The target was an NlpC/P60 family protein from Aestuariibius insulae, possibly a single domain of it, and the binder was a nanobody. Both chains are numbered sequentially here, without an antibody numbering scheme.

Target sequence: MWTADYIGWPFAEGGRSRAGIDCLGLYLLLNRERLGSTLPDLACTRAQAVRRRLVDAERAHWQAVDPVRIREGDLILMQAAGHLAHVGYAVDAVWMLHIEDDLGSRMARHGEHPIVSRIEGIYRYAA

Starting nanobody: QVQLQESGGGLVQPGGSLRLSCAASGTISSLYKMGWYRQAPGKERELVASILGSSYIAYAESVEGRFTISRDNVKNTLYLQMNSLKPEDTAMYYCRDGRTFSWGQGTQVTVSS

Here is the predicted structure of the unmutated complex.
């Protein structure tokens, strides 16, 4: 399973490589490596600010996705402590890949507790 | 630019049921994450239930198993079915649109013998 290659990566704020990566970095890297897509950097600062940027960017390229239509590459926007944004990479209808802190990158079920209650939105890039 | 209007509140005895409605109008294409909140006198407003799109529902622990959130995208209406009501459910209930941060004006629920 390709996901195994991306598990256990160390966290680093602003990181963009296997040596250290943050939540947005992992999302961008997976889109590039899995889907061949180079997406704009959204800067994960605060959940409400990131959500507002994604809503404003609907006319620019990001569309809200109903969870029943989730697919690989969709961005899962979550609230984190201190009003920070957290993002995950949708793997399929059940799983996401994400990195939140020193626990390293890992899989989580996006439709179940505790993840489901944190989700602020699911977004899909359309060029 | 979304306008939200709650209805369906009232006085009910313990063990009773109510169904709240939240009608949405205006820029309804922006509706996505929605929720019900409540505020009792002297307390902070708290989340009761939320729904993302047509699924991914979350409930406060105090209401899980008794309340059911649902939505009708044809009528652009959010619902809260409240069963087995208790005096501690007494509060002003608000509908919220999570994308625009819009609130309704609220509907009072009073559970009293």
């Amino acid at each position: 399973m390709w996901t195994a290659d991306y598990i256990g990566w160390p966290f680093a704020e602003g990181g963009r490589s296997r040596a250290g990566i943050d939540c947005l970095g992992l999302y961008l890297l997976l889109n590039r490596e899995r889907l061949g897509s180079t997406l704009p950097d959204l800067a994960c600062t605060r959940a409400q600010a990131v959500r507002r940027r994604l809503v404003d960017a609907e006319r620019a390229h990001w569309q809200a996705v109903d969870p029943v239509r989730i697919r690989e590459g969709d961005l899962i926007l979550m609230q984190a402590a201190g009003h920070l944004a957290h993002v995950g990479y949708a793997v399929d209808a059940v799983w996401m890949l994400h990195i939140e802190d020193d626990l390293g990158s890992r899989m989580a079920r996006h439709g179940e507790h505790p993840i489901v209650s944190r989700i602020e939105g699911i977004y899909r890039y359309a060029a | 630019q979304v306008q939200l209007q709650e209805s369906g509140g009232g006085l009910v005895q313990p063990g009773g049921s109510l169904r709240l409605s939240c009608a949405a109008s205006g820029t309804i294409s922006s509706l996505y994450k929605m929720g019900w909140y409540r505020q009792a006198p002297g307390k902070e407003r708290e989340l009761v239930a939320s729904i993302l799109g047509s699924s991914y529902i979350a409930y406060a622990e105090s209401v899980e198993g008794r309340f059911t959130i649902s939505r009708d995208n044809v009528k652009n209406t959010l619902y809260l079915q409240m069963n087995s009501l208790k005096p501690e459910d007494t509060a002003m209930y608000y509908c919220r649109d999570g994308r625009t941060f819009s609130w309704g004006q609220g509907t009072q629920v009073t559970v009293s013998s």

The site on the target spanned a strand and loop from Ala64 to Pro67, a stretch from His110 to Ile122, and a helix bearing Arg51. The nanobody's CDR1 and CDR2 loops met the first two regions, while CDR3 reached the helix. All structures and outcomes below were computed, and no affinity was measured.

## Variant 1: Y56W

Y56W, in CDR2, was expected to hurt binding. The binder's Tyr56 had rested against the target's Pro67, His110, Gly111, Val116 and Ile119, and hydrogen-bonded to His110. Tryptophan kept that packing and reached Ile122, but lost the hydrogen bond. The binder's Leu52 also left Ile122, and its Arg99 lost a salt bridge to the target's Glu58. The larger ring probably crowded its neighbor while giving up a useful hydroxyl.

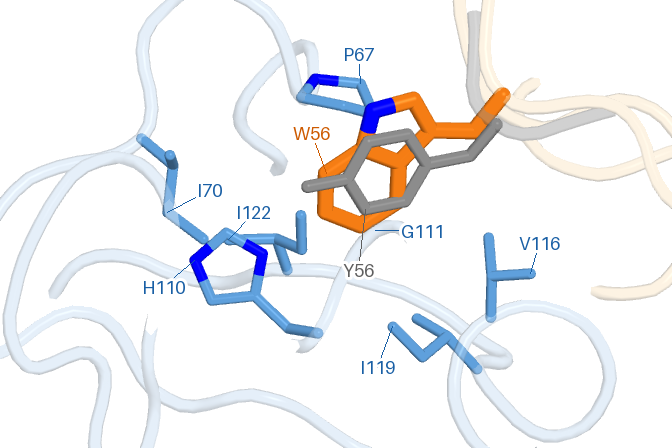
Y56W near the target's Pro67, His110 and Ile122, with the old side chain gray, the new one orange and target residues blue. Dashes in these pictures mark polar contacts in a single prediction; the text follows the consensus of the predictions, so the two can differ.

## Variant 2: L52D

With L52D, the nanobody was far less likely to bind, by the model. Its Leu52 had covered a nonpolar patch made of the target's Pro67, Ile119, Gly121 and Ile122. The variant could not be placed reliably, but burying a carboxylate without a partner is costly, which plausibly explains the result.

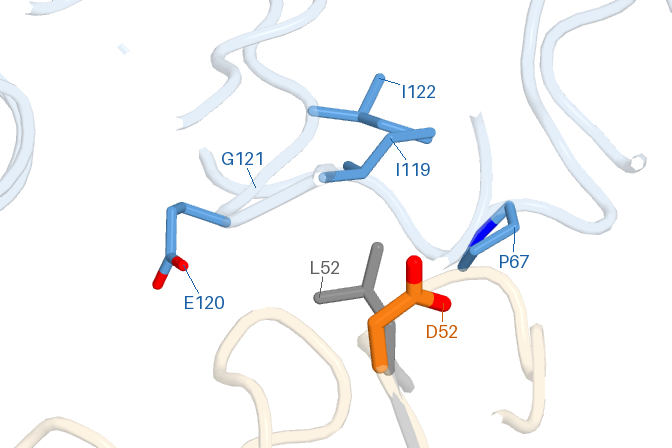
L52D, laid onto the earlier design's pose, beside the target's Pro67, Ile119 and Ile122.

## Variant 3: K33P

The CDR1 swap K33P left predicted binding about the same. The binder's Lys33 had formed a salt bridge with the target's Glu120 and a hydrogen bond to the Ile119 backbone, whereas proline simply leaned on Glu120. The binder's Tyr32 lost contact with Val65 and Gly121, but its Leu31 gained Ala64 and Asp66, perhaps offsetting the losses. The starting sequence remained the best design so far.

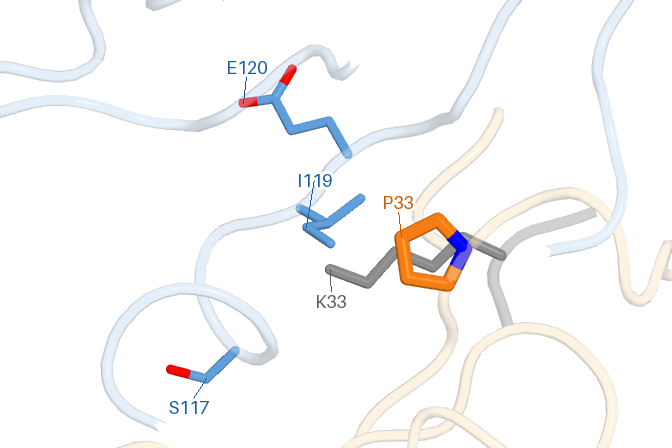
K33P with the target's Ser117, Ile119 and Glu120.

## Variant 4: G53H, Y56H, G98D

Together, G53H, Y56H and G98D were predicted to diminish binding sharply. The binder's Gly53 had grazed the target's Asp66 and Pro67, its Gly98 had grazed Arg51, and its Tyr56 had packed broadly around His110. No dependable complex emerged. Histidine offers less nonpolar surface than tyrosine, and replacing glycines can strain loops, but no single swap could be blamed.

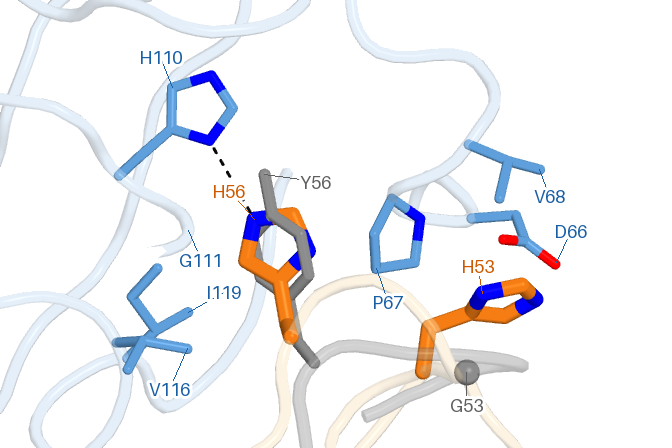
Y56H and G53H near the target's Asp66, Pro67 and His110.

## Variant 5: G53R

G53R was expected to neither help nor hurt. Arginine lay against the target's Asp66 and Pro67, which glycine had only brushed, yet formed no salt bridge. Meanwhile the binder's Ser54 lost its hydrogen bonds to Asp66, and its Leu52 slipped off Ile119. The gains and losses apparently canceled, and the swap was not kept.

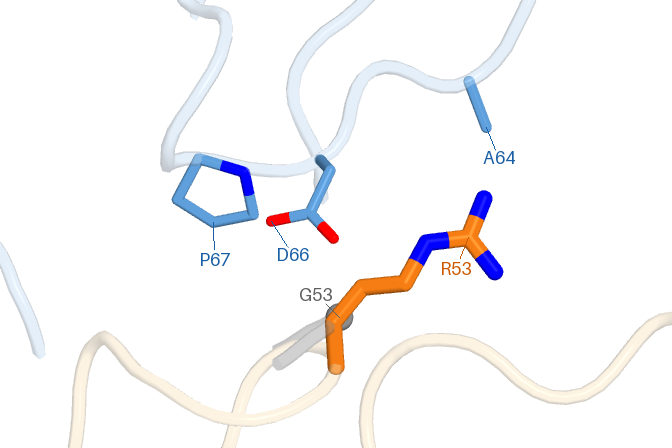
G53R beside the target's Asp66 and Pro67.

## Variant 6: L52F, S54A, R96Y

Combining L52F, S54A and R96Y was predicted to boost binding. The binder's Phe52 covered the same patch as leucine, with a broader ring that may have filled it better. Ala54 gave up serine's hydrogen bonds to the target's Asp66, while Tyr96 hydrogen-bonded to the target's Arg51, where Arg96 had lacked a steady partner.

CDR1 adjusted too: Ser30 bonded to Asp66 and Leu31 settled against Ala64 and Val65, as Tyr32 withdrew from Val65 and Gly121. Credit could not be divided among the swaps, and all three were carried forward in the best design so far.

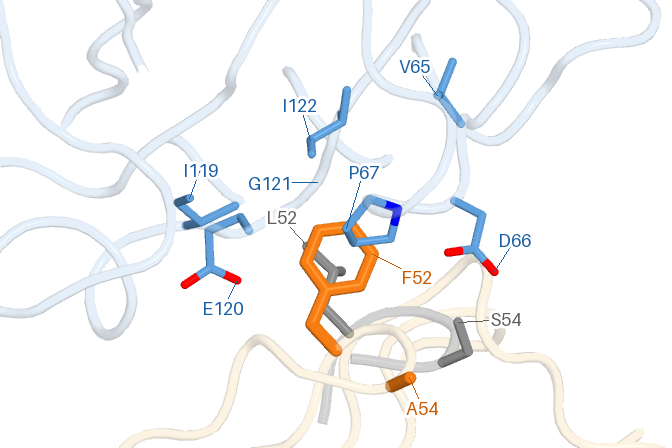
L52F and S54A with the target's Asp66, Pro67, Ile119 and Ile122.

## Variant 7: S30D, L31F, G53D

S30D, L31F and G53D made binding much less likely, by the model. The binder's Ser30, Leu31 and Gly53 had all been next to the target's Asp66, with Ser30 hydrogen-bonded to it. The variant's placement was uncertain. The new aspartates may have repelled Asp66, or phenylalanine may have been too bulky.

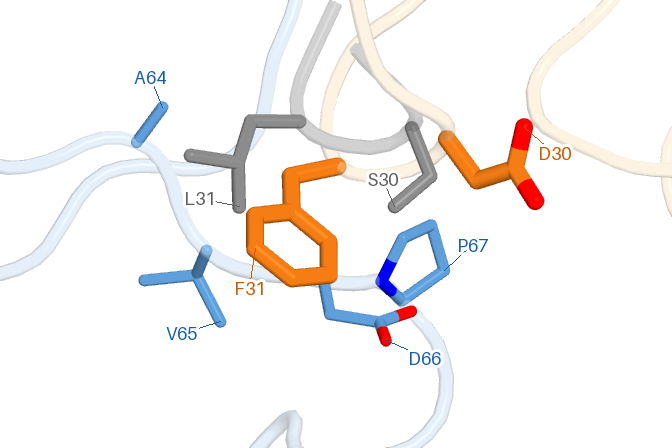
L31F and S30D near the target's Ala64, Val65 and Asp66.

## Variant 8: K33P

Made on the design carrying Phe52, K33P was expected to hurt. The binder's Lys33 had bonded to the backbone of the target's Ser117 and Ile119 and paired with Glu120, and proline again offered only packing against Glu120. The binder's Leu47 gained contact with Ser117, while its Phe101 lost Arg52. Leu31 already touched Ala64 and Asp66, so the compensation seen earlier may have been unavailable. A swap's effect can depend on the sequence around it.

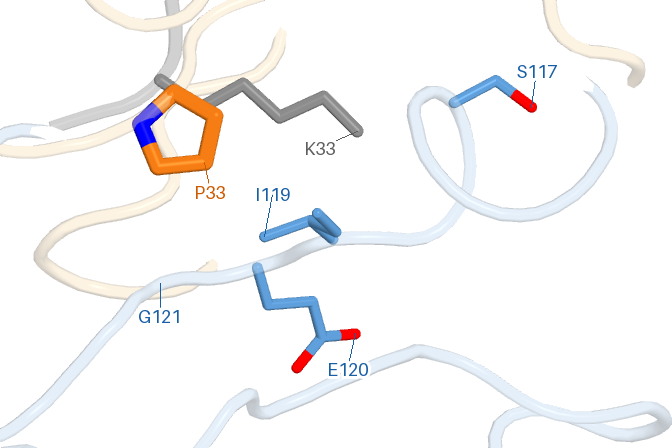
K33P beside the target's Ser117, Ile119 and Glu120.

## Variant 9: L31S

L31S made the nanobody more likely to bind, by the model. Its Leu31 had lain along the target's Ala64, Val65 and Asp66. Serine stayed against Ala64 and Val65 and added a hydrogen bond to the Asp66 backbone. An exposed backbone offers polar partners that a hydroxyl can use and leucine's side chain cannot, which likely explains the gain. This became the best design so far.

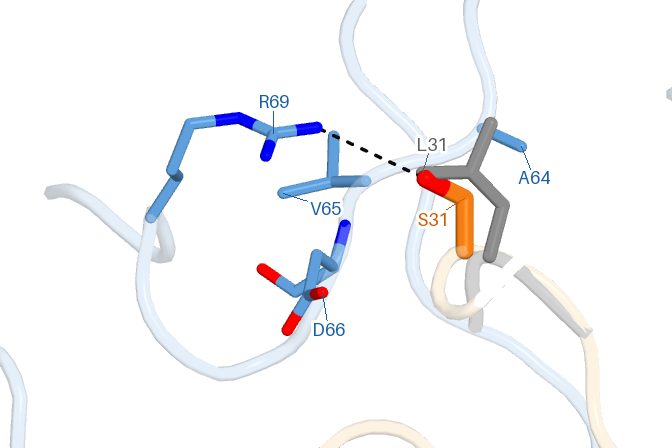
L31S with the target's Ala64, Val65 and Asp66.

## Variant 10: S31F, K33N, G53P

The trio S31F, K33N and G53P was expected to hurt badly. It removed the hydroxyl that the binder's Ser31 had offered to the target's Asp66 and the charge that its Lys33 had paired with Glu120. It also put rigid proline in place of a flexible CDR2 glycine. Any of these could have mattered, and no trustworthy arrangement was found to tell them apart.

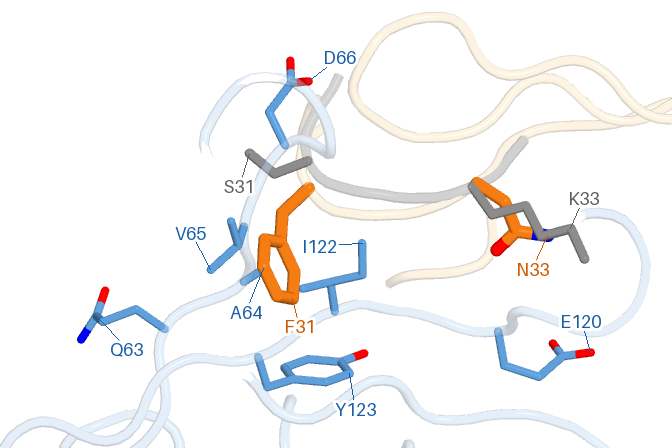
S31F and K33N, laid onto the earlier design's pose, near the target's Ala64, Asp66 and Glu120.

## Variant 11: K33R

K33R was predicted to diminish binding greatly. Although arginine kept the positive charge, it only skimmed the target's Ile119 and Glu120, losing lysine's hydrogen bond and salt bridge. The binder's Ser31 also left Val65, and its Tyr96 and Gly98 lost their hydrogen bonds to Arg51. The broader tip may have fitted poorly in this setting and shifted the surrounding loops.

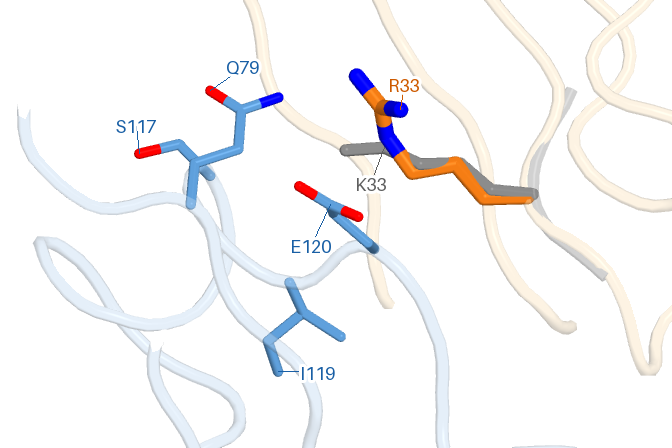
K33R with the target's Ser117, Ile119 and Glu120.

## Variant 12: F52T

After F52T, binding was far less likely, by the model. The binder's Thr52 touched only the target's Pro67, abandoning Ile119, Gly121 and Ile122. The binder's Tyr32 and Tyr56 gained contacts with Tyr123 and Ile70, respectively, but its Lys33 lost the bond to Ile119 and its Phe101 left Val55. Threonine was probably too short and polar to cover the patch.

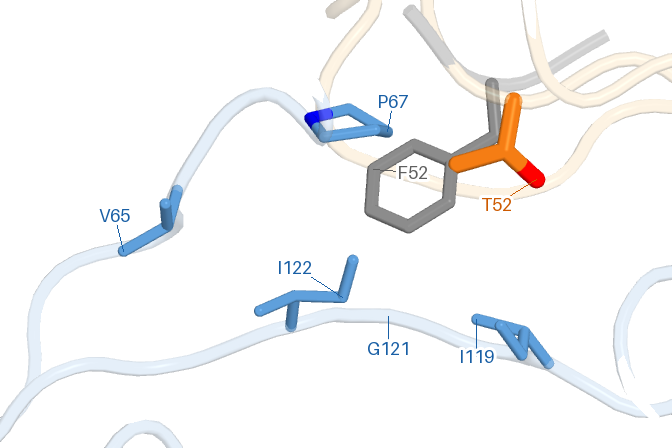
F52T beside the target's Pro67, Ile119, Gly121 and Ile122.

## Variant 13: Y32H, F52Y, Y96F

A large drop in binding was predicted for Y32H, F52Y and Y96F together. The binder's His32 still touched the target's Ala64, and its Tyr52 kept the patch covered while bonding to the backbone of Val65 and Ile122. Phe96, lacking a hydroxyl, lost the bond to Arg51. The binder's Gly98 also lost Arg51, its Phe101 left Arg52, and its Lys33 traded the Glu120 salt bridge for a bond to Ser117. The new hydrogen bonds apparently did not repay the losses, though the responsible swap was unclear.

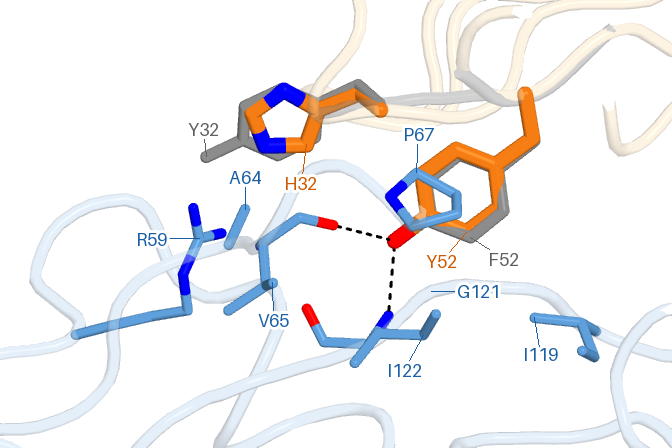
F52Y and Y32H near the target's Ala64, Val65 and Ile122.

## Variant 14: S30N, S31L, G98Q

S30N, S31L and G98Q left the nanobody about as likely to bind, by the model. Its Asn30 and Leu31 lost the serines' hydrogen bonds to the target's Asp66, though leucine still lay against it. Gln98 rested on Glu120, and glycine's backbone bond to Arg51 vanished. The Glu120 salt bridge and other contacts with Arg51 went too. These contacts did not explain the unchanged outcome, and the swaps were not kept.

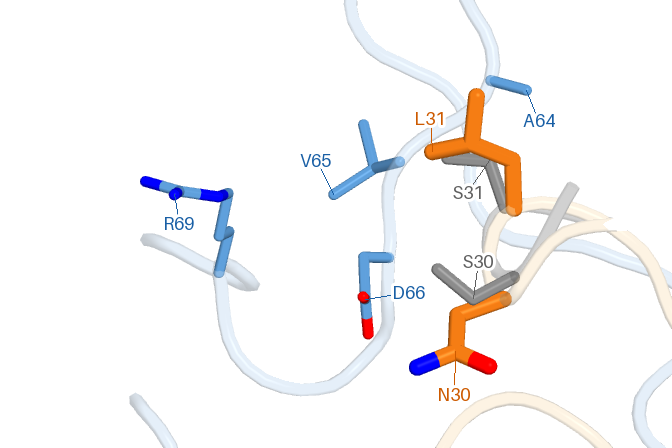
S31L and S30N with the target's Ala64, Val65 and Asp66.

## Variant 15: K33R, F52I, R99K

The combination of K33R, F52I and R99K was expected to hurt. This time the binder's Arg33 did form a salt bridge with the target's Glu120, though it missed the Ile119 backbone. Ile52 reached only Pro67, as Tyr56 spread toward the target's Ile70 and Ile122. Lys99, like arginine before it, scarcely met Val55. The poor coverage echoed threonine, which also branches close to the backbone, but its cost was not isolated.

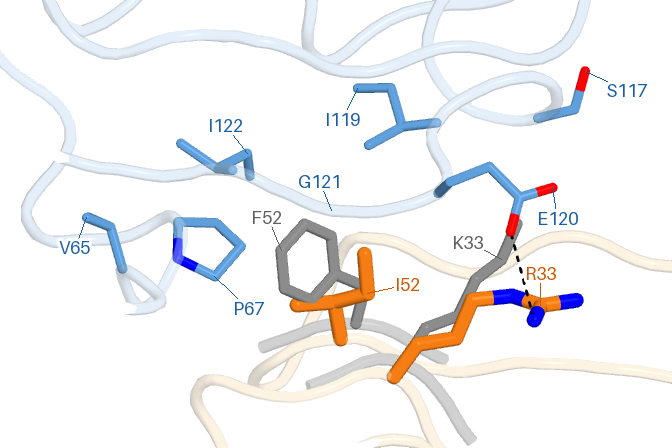
F52I and K33R near the target's Pro67, Ile119 and Glu120.

## Variant 16: Y96K

Y96K was predicted to boost binding. The binder's Tyr96 had hydrogen-bonded to the target's Arg51, whereas lysine placed a like charge nearby, which is normally unfavorable. The backbone of the binder's Thr100 gained a bond to Arg51, so CDR3 may have settled better, but the contacts did not fully explain the gain. The swap was kept.

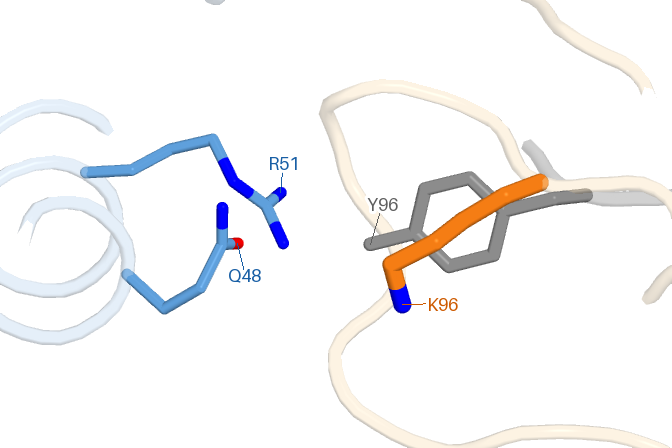
Y96K with the target's Gln48 and Arg51.

## The resulting design

Variant 16 was the best overall, differing from the start by L31S, L52F, S54A and R96K. Its interface was confidently predicted, and it was far more likely to bind than the starting nanobody, by the model.

Final nanobody: QVQLQESGGGLVQPGGSLRLSCAASGTISSSYKMGWYRQAPGKERELVASIFGASYIAYAESVEGRFTISRDNVKNTLYLQMNSLKPEDTAMYYCKDGRTFSWGQGTQVTVSS

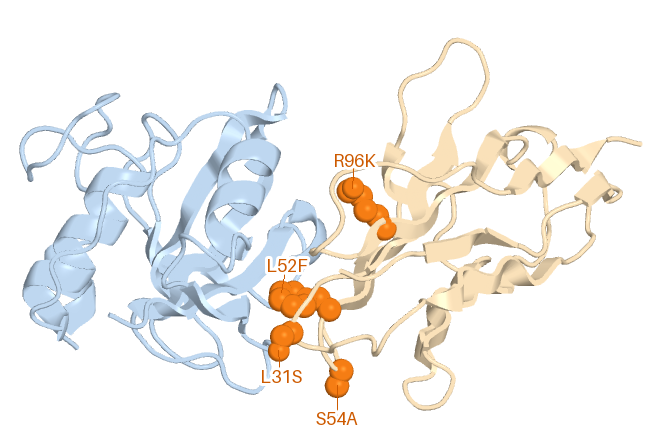
The whole final complex, with the target pale blue, the binder pale orange and side chains that differ from the start as orange spheres.

## What this target wants from a binder

The predictions favored a large nonpolar side chain at binder position 52, covering the target's Pro67, Ile119, Gly121 and Ile122. Phenylalanine served in the best design, while aspartate and threonine fared very poorly. Beside it, tyrosine was preferred to tryptophan at position 56, where it combined packing with a hydrogen bond to the target's His110.

In CDR1, the predictions favored serine at position 31, bonding to the target's Asp66 backbone, with Ser30 also engaging that residue. Lysine suited position 33, reaching both Glu120 and the Ile119 backbone. Arginine was a poor substitute there, and proline was tolerated only in the starting design.

CDR3 held the target's Arg51 through the backbones of Gly98 and Thr100, while Phe101 lay against Arg51, Arg52 and Val55. Lysine was favored over tyrosine at position 96, for uncertain reasons. Acidic side chains near the target's Asp66 and phenylalanine at binder position 31 also looked worth avoiding, although that evidence came only from combined swaps.